# Antibody variants against a Methylobacterium PilZ domain-containing protein

The target is a PilZ domain-containing protein from Methylobacterium (residues unprefixed): MGLVSARTDGHPGSRGEIILASRSPVVECRVLALTATGATLAVPAGTVVTDAITLAIAGEFVMRRCRVVWRRHRRLGVAFELPV

The starting antibody Fv, with heavy (H:) and light (L:) chains each numbered sequentially: VH: QVQLVQSGAEVKKPGASVKVSCKASGYTPISLSMHWVRQAPGQGLEWMGRILVMTGDTKYAPRLQDRVTMTRDTSTSTVYMELSSLRSEDTAVYYCARGVFDKYGDLAYWGQGTTVTVSS VL: DVVMTQSPLSLPVTLGQPASISCKSSQSLLEDDGYQGLNWFQQRPGQSPRRLIYEASNRASGVPDRFSGSGSGTDFTLKISRVEAEDVGVYYCMQDLQYPWTFGQGTRLEIK

Computed backbone of the complex, before any changes:
């Protein structure tokens, strides 16, 4: 767990990287919503990810292990395995 | 506070290569990318590319991609930019830059710049 | 590539007067979630660039409130409500929606 604030003043949308459980390429994303238990991510069109991912959010001090809980066009909902 | 400290000025001949370093100091949050931007004398800013610090993945400006290589050393918090087959038009100040710790936004912190002069 | 076009390229201003700089992009910088990939930078003589505005209208930390950004889509404006001597320098807009990231050609602000 880090000493990271889960909120920013003024605007949503920290940058993020999705690191897949299998090999290769990192998926760049934006964090649209962030809570203690999960996040909503904006991803490129056509993005395919596994159910288990690691999420790095710019400005945080640790990466978060997540499970994908829903998928929609250009959006992912993830749950953190450990609450923030 | 994050500081980006770059290596010193370089003078090179055409056809040579240059490798510029950029070291981040201090305890820092996850920095997803480091970007390189150059500025020829009296001219504007040109984005050269970026490296994703955690993985080493790179994206380069198309007109430079056959000559530029970016790498990182996570153990020293240092990224490198190497430009090969130098030409006189590569004479510029080269900057590294990265985003802020708790806000959106890229290029919030800039290195001091490294002057590279390419002359016969 | 997204082309960023600034005007004017040279902007002489009397101290204490307002200044306004335009930036136009060749394609929309507005995403479907409301994100706008438009940034403004200031470069004082002999210095590294400094970020002023991100996401079209948000002032970066430490930037005086006399600087403001506005606009949407393809048309953006940076305003300085009252120019001070320390504002001399070159101002750049930049888009961060797609690689390669691209800057406007710069606007040189001078005190006349």
């Amino acid at each position: 767990m880090g000493l990271v604030s889960a909120r920013t003043d003024g605007h949503p949308g920290s940058r993020g990287e999705i690191i897949l459980a299998s090999r290769s390429p990192v998926v760049e994303c934006r964090v649209l919503a962030l809570t203690a238990t999960g996040a909503t991510l904006a991803v490129p069109a056509g993005t395919v990810v596994t159910d288990a991912i690691t999420l790095a959010i710019a400005g945080e001090f640790v990466m978060r292990r997540c499970r994908v809980v829903w998928r929609r066009h250009r959006r992912l909902g993830v749950a953190f395995e450990l609450p923030v | 506070q994050v500081q980006l400290v770059q290596s010193g000025a370089e003078v090179k001949k055409p056809g040579a290569s240059v490798k510029v370093s950029c070291k981040a100091s201090g305890y820092t949050p996850i920095s997803l990318s480091m970007h390189w931007v150059r500025q020829a004398p009296g001219q504007g800013l040109e984005w050269m590319g970026r490296i994703l610090v955690m993985t080493g993945d790179t994206k380069y400006a198309p007109r430079l991609q056959d000559r530029v290589t970016m790498t990182r050393d996570t153990s020293t918090s240092t990224v490198y930019m190497e430009l090969s087959s130098l030409r006189s038009e590569d004479t510029a100040v080269y900057y590294c830059a990265r985003g802020v710790f708790d806000k959106y936004g890229d290029l919030a912190y800039w290195g001091q710049g490294t002057t590279v002069t390419v002359s016969s | 590539d997204v082309v960023m076009t600034q005007s004017p390229l040279s902007l002489p201003v009397t101290l204490g007067q307002p200044a306004s700089i335009s930036c136009k992009s060749s394609q929309s910088l507005l995403e479907d979630d409301g994100y706008q990939g438009l940034n403004w930078f200031q470069q004082r003589p002999g210095q590294s660039p400094r970020r002023l505005i991100y996401e079209a209208s948000n002032r970066a930390s430490g930037v005086p409130d006399r600087f403001s950004g506005s606009g949407s889509g393809t048309d953006f404006t940076l305003k300085i409500s009252r120019v001070e001597a320390e504002d001399v320098g070159v101002y750049y807009c930049m888009q961060d929606l797609q690689y390669p990231w691209t800057f406007g050609q710069g606007t040189r602000l001078e005190i006349k």

All structures and binding changes here are computational predictions, not experimental observations.

## Design 1

Is H:Lys103 to Thr harmful or helpful to the complex? Very harmful, the model predicts.

This CDR-H3 lysine has no steady target contact in the starting design, yet with threonine the antibody cannot be placed reliably. The contacts do not explain why, though a β-branched residue may alter the loop's shape. Lysine stays.

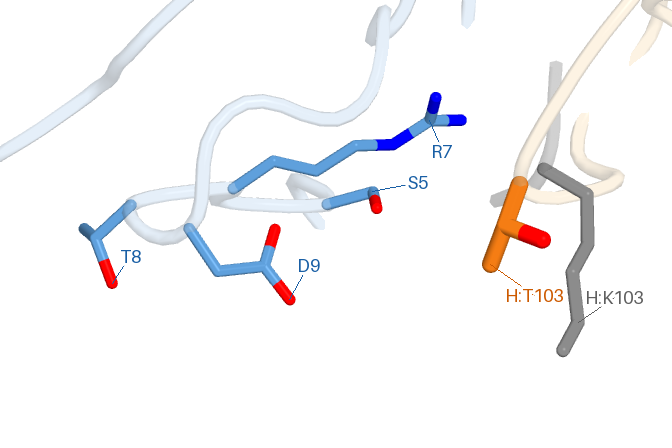
H:Lys103 to Thr, with the old side chain gray, the new one orange, and target Ser5, Arg7, Thr8 and Asp9 blue. Only one of the repeated predictions is pictured each time, with dashes for its possible hydrogen bonds; the text follows the consensus of the predictions, so the two can differ.

## Design 2

Does H:Pro29 to Gly lose or gain affinity relative to the starting design? It gains predicted affinity and becomes the best design so far.

Proline in CDR-H1 rests against target Gly59 and Phe61, whereas glycine only grazes Gly59, Glu60 and Phe61. The antibody shifts, and H:Asp106 stops packing against Arg15 but keeps their salt bridge. Since packing decreases, the benefit may come from a freer backbone that lets the loop settle.

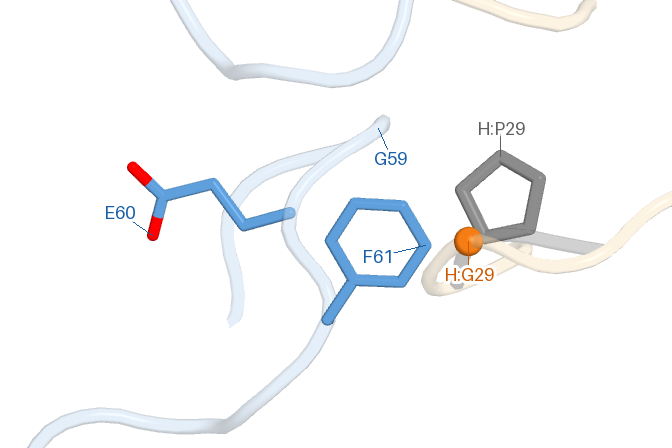
H:Pro29 to Gly beside target Gly59, Glu60 and Phe61.

## Design 3

Is H:Ile30 to Thr with H:Asp106 to Gly an upgrade over the best design so far? No, it is a large predicted downgrade.

H:Ile30 nestles against target Ala56 and Glu60 through Met63, with backbone hydrogen bonds to Gly59 and Glu60. H:Asp106 in CDR-H3 pairs with Arg15. Making the first site more polar and removing the charge from the second leaves no dependable binding arrangement. Either edit could be responsible, and neither is kept.

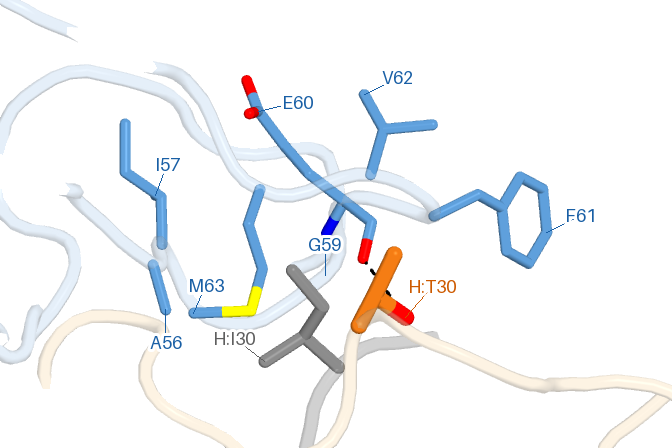
H:Ile30 to Thr with target Ala56, Ile57 and Gly59 through Met63.

## Design 4

Does binding survive H:Asp102 to Ser intact? No, it is predicted to weaken sharply.

This CDR-H3 aspartate only brushes target Gly13 and Ser14, but serine leaves the antibody's placement uncertain. Such faint contacts cannot account for the loss. The carboxylate may support the loop or complement the target's arginine-rich surface.

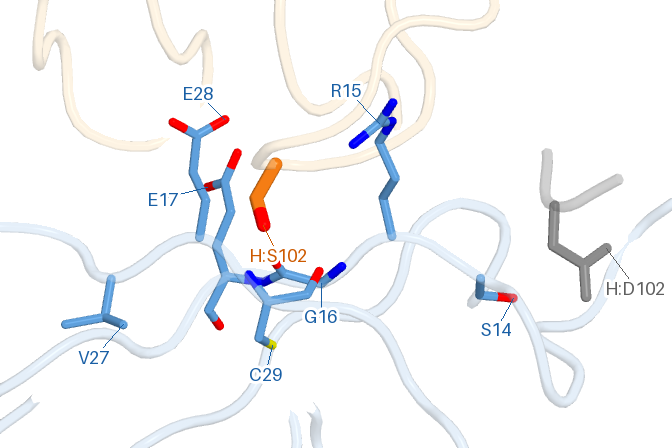
H:Asp102 to Ser, overlaid on the earlier design's pose, with target Ser14, Arg15, Glu17 and Glu28.

## Design 5

Is the H:Thr28 to Val variant worth synthesizing for tighter binding? Probably not; predicted binding looks about the same.

Threonine in CDR-H1 lightly touches target Phe61. Valine replaces its hydroxyl with a methyl and packs against the ring. That is a reasonable hydrophobic match, but it brings no clear benefit, so threonine stays.

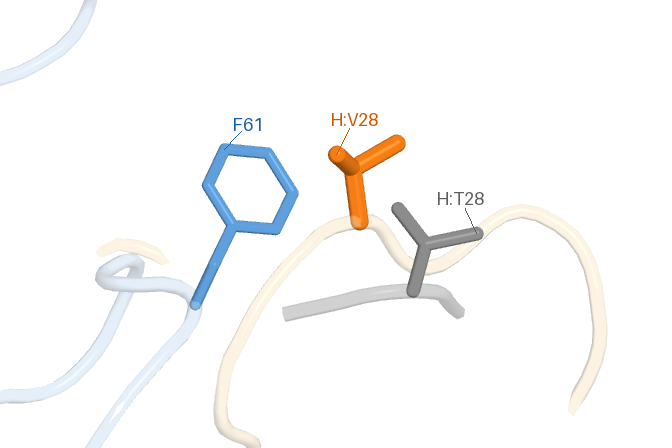
H:Thr28 to Val beside target Phe61.

## Design 6

Is H:Ile30 to Thr with L:Gln36 to Asn harmful or helpful? Very harmful in the model.

No convincing complex emerges. L:Gln36 in CDR-L1 has no consistent target contact, while H:Ile30 lies against Ala56, Phe61, Val62 and Met63. A hydroxyl on that hydrophobic patch is the likelier problem, although the light-chain edit cannot be ruled out.

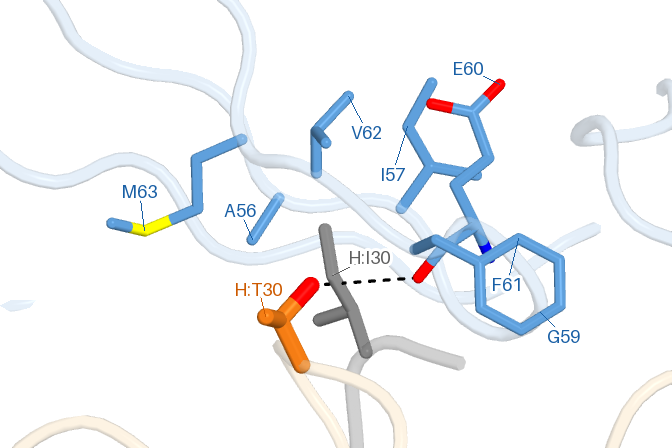
H:Ile30 to Thr among target Ala56, Phe61, Val62 and Met63.

## Design 7

Could you tell me whether H:Leu52 to His loses or gains affinity? It is predicted to lose a great deal.

Leucine in CDR-H2 sits against target Glu17 and Val26, and with histidine the model finds no reliable fit. Histidine can hydrogen-bond to glutamate in principle, but its rigid ring may be too bulky here.

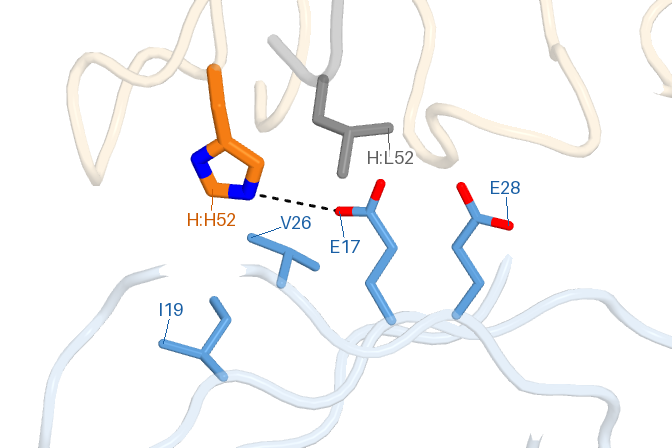
H:Leu52 to His near target Glu17, Ile19, Val26 and Glu28.

## Design 8

Is H:Asp102 to Thr an upgrade for binding? No, it is a steep computed downgrade.

Aspartate's glancing contact with target Gly13 and Ser14 gives way to an unresolved complex. Threonine, like serine, offers a hydroxyl without a charge, suggesting that being small and polar is not enough at this position.

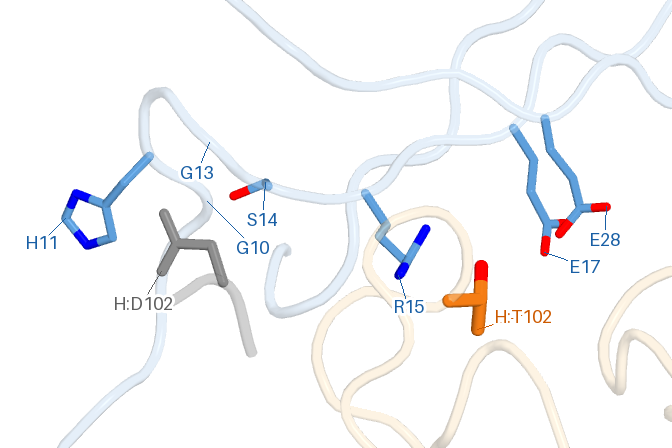
H:Asp102 to Thr, overlaid on the earlier design's pose, with target His11, Gly13, Ser14 and Arg15.

## Design 9

Does binding survive H:Ile30 to Val with H:Asp106 to Asn intact? No, modelled binding weakens.

Valine retains packing and a backbone hydrogen bond with target Glu60, but loses the Gly59 bond and the contacts with Ala56, Phe61, Val62 and Met63. Neutral asparagine merely skims Arg15, where aspartate forms a salt bridge. H:Phe101 gains a backbone hydrogen bond to Gly59, apparently too little to compensate. Both edits remove interactions, so their costs cannot be separated.

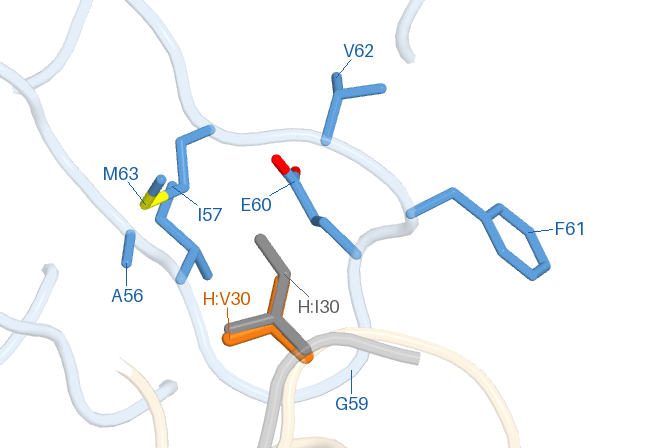
H:Ile30 to Val with target Ala56 and Gly59 through Met63.

## Design 10

Is H:Ile30 to Thr with L:Tyr35 to Phe worth synthesizing for tighter binding? No, it is expected to bind far worse.

L:Tyr35 in CDR-L1 leans on target Arg30 and hydrogen-bonds to Arg15. Phenylalanine lacks its hydroxyl, while threonine offers less hydrophobic surface to the patch around Phe61. No trustworthy pose results. All three designs containing H:Thr30 fare badly, which casts suspicion on it, though none tests it alone.

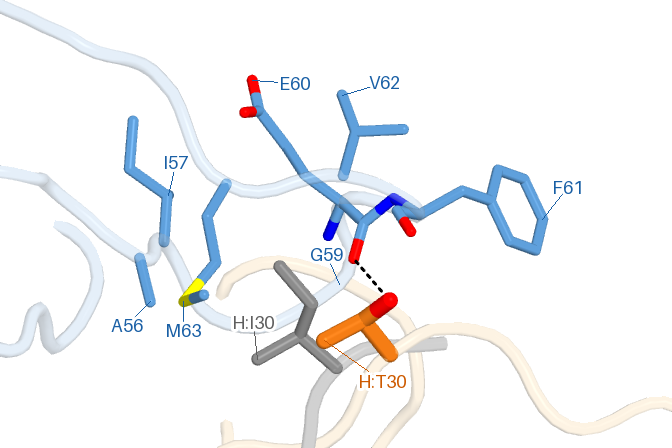
H:Ile30 to Thr beside target Ala56, Glu60, Phe61 and Met63.

## Design 11

Is H:Asp102 to Gln harmful or helpful to the complex? It is predicted to be very harmful.

Glutamine is neutral and longer than the aspartate that grazes target Gly13 and Ser14, and the antibody no longer docks convincingly. Either lost charge or added length could matter.

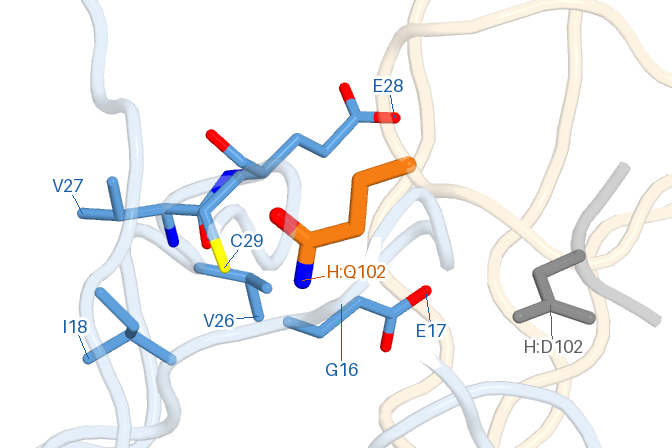
H:Asp102 to Gln, overlaid on the earlier design's pose, with target Gly16, Glu17, Val26 and Glu28.

## Design 12

Does H:Asp102 to Glu lose or gain affinity relative to the best design so far? It loses heavily in the prediction.

Glutamate keeps the charge and adds just one methylene, yet it also yields no reliable complex. Aspartate's slight contact with target Gly13 and Ser14 does not explain this. Together, the four replacements suggest that CDR-H3 needs a carboxylate at aspartate's short reach.

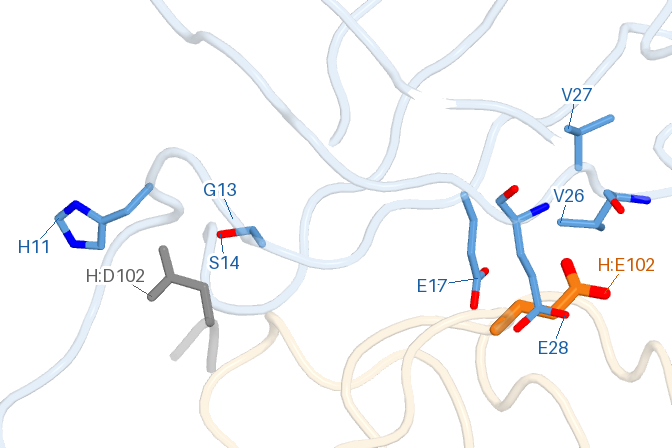
H:Asp102 to Glu, overlaid on the earlier design's pose, with target Gly13, Ser14, Glu17 and Glu28.

## Design 13

Is H:Leu52 to Ser an upgrade over the best design so far? Yes, it is a large predicted upgrade.

Leucine's packing against target Glu17 and Val26 is exchanged for a hydrogen bond to Glu17. H:Ser33 now bonds to Glu17 too, and H:Ile30 gains contact with Ile57. A small hydroxyl probably suits the carboxylate better than a hydrocarbon does, and may let the surfaces draw closer. H:Ser52 is carried forward alongside H:Gly29.

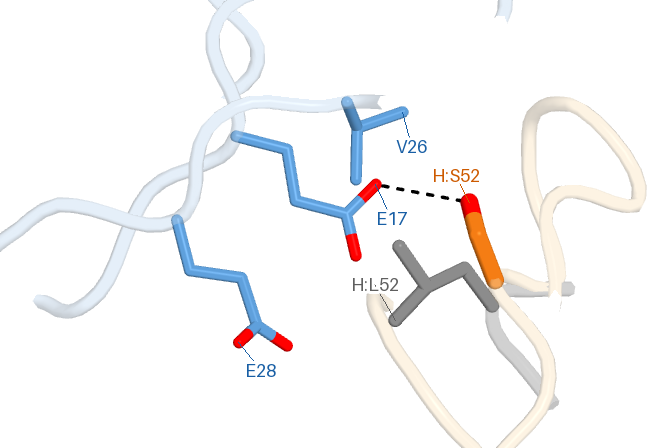
H:Leu52 to Ser near target Glu17, Val26 and Glu28.

## Design 14

Does binding survive H:Asp57 to Ser intact? No, it weakens in the model.

This CDR-H2 aspartate lies against target Pro25 and Val26 and hydrogen-bonds to the Val26 backbone. Serine keeps only the Val26 packing, perhaps because it is too short for the rest. A new contact between H:Tyr104 and His11 does not appear to offset the loss, and aspartate stays.

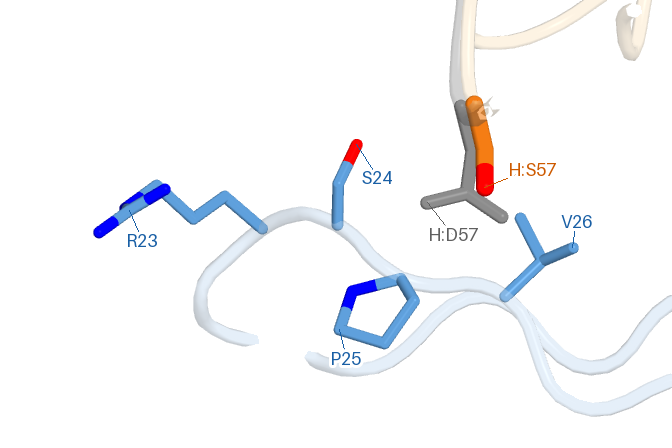
H:Asp57 to Ser beside target Arg23 through Val26.

## Design 15

Is H:Thr28 to Asn with H:Ser52 to Lys worth synthesizing for tighter binding? No, predicted binding is much worse.

The variant has no well-defined placement. H:Thr28 only skims target Gly59 and Phe61, whereas H:Ser52 hydrogen-bonds to Glu17. Lysine's charge complements glutamate, but its length may crowd a site where serine outperforms leucine and histidine. The asparagine could also contribute.

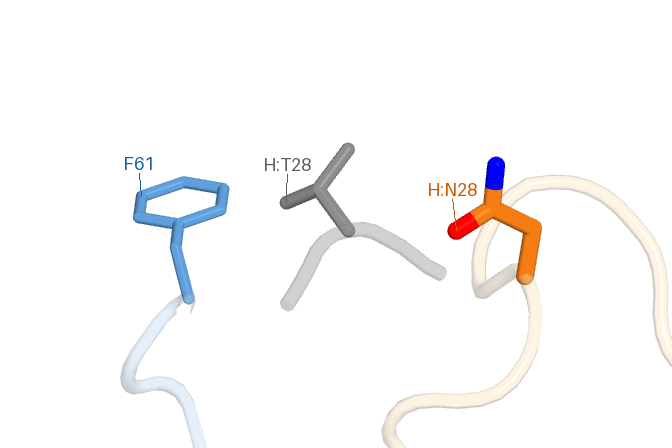
H:Thr28 to Asn, overlaid on the earlier design's pose, with target Phe61.

## Design 16

Is H:Thr28 to Asn with L:Gly34 to Ala harmful or helpful? Harmful, by prediction, so neither is kept.

Asparagine retains threonine's faint contact with target Phe61 but not Gly59. Neither residue at L:34 steadily touches the target. However, neighbouring L:Asp33 loses its salt bridge to Arg30 and H:Ile30 loses Ile57, while H:Tyr104 gains His11. Alanine may distort CDR-L1, though the paired edits leave the cause open.

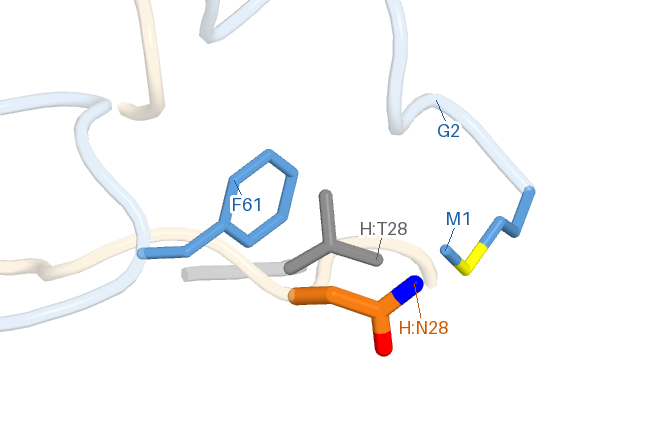
H:Thr28 to Asn with target Met1, Gly2 and Phe61.

## Design 17

Does H:Phe101 to Pro with L:Trp101 to Tyr lose or gain affinity? It gains predicted affinity, and both edits are kept.

In CDR-H3, phenylalanine packs against target Gly59, while proline reaches Ala58 as well. In CDR-L3, tryptophan has no stable target contact, and tyrosine just brushes Arg15. H:Tyr104 gains packing with Gly13 and Ser14, as does H:Thr28 with Phe61. Proline may stiffen its loop favorably and the smaller aromatic may make room, but neither can be credited alone.

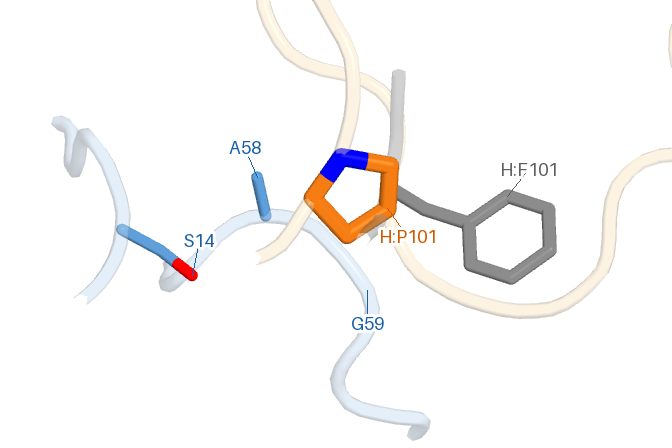
H:Phe101 to Pro near target Ser14, Ala58 and Gly59.

## Which design is best overall?

Design 17 is predicted to bind far better than the start. It combines H:Pro29 to Gly, H:Leu52 to Ser, H:Phe101 to Pro and L:Trp101 to Tyr.

Its sequence: VH: QVQLVQSGAEVKKPGASVKVSCKASGYTGISLSMHWVRQAPGQGLEWMGRISVMTGDTKYAPRLQDRVTMTRDTSTSTVYMELSSLRSEDTAVYYCARGVPDKYGDLAYWGQGTTVTVSS VL: DVVMTQSPLSLPVTLGQPASISCKSSQSLLEDDGYQGLNWFQQRPGQSPRRLIYEASNRASGVPDRFSGSGSGTDFTLKISRVEAEDVGVYYCMQDLQYPYTFGQGTRLEIK

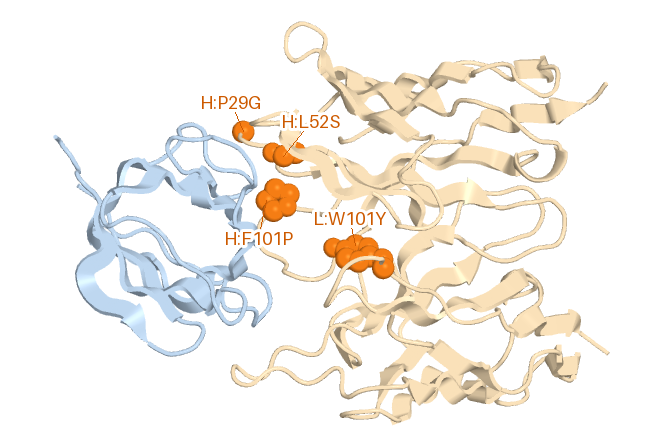
The final complex, with the target pale blue, the antibody pale orange and side chains that differ from the start as orange spheres.

## What does this target want from a binder?

The predictions favor hydrophobic side chains in CDR-H1: H:Ile30 covers target Ala56, Ile57 and Glu60 through Met63, while H:Leu32 spans Arg15 through Glu17, Ala56 and Ala58. They also favor glycine at H:29, a small hydrogen-bond donor at H:52 facing Glu17, aspartate at H:57 beside Pro25 and Val26, and H:Pro101 together with L:Tyr101.

Complementary charges complete the modelled interface, though these pairs are not tested individually. L:Glu31, L:Asp32 and L:Asp33 meet the cluster of Arg30, Arg74 and Arg75, L:Asp96 pairs with Arg15, and H:Arg50 pairs with Glu28. In CDR-H3, H:Tyr104 packs along Pro12 through Ser14, Arg30 and Val31.

The predictions argue against bulk at H:52 and, from combined edits only, against shrinking H:Ile30, making it polar or neutralizing H:Asp106. They also favor retaining H:Asp102 and H:Lys103, whose final hydrogen bonds to the target use their backbones. A side chain with little direct contact is not necessarily free to change.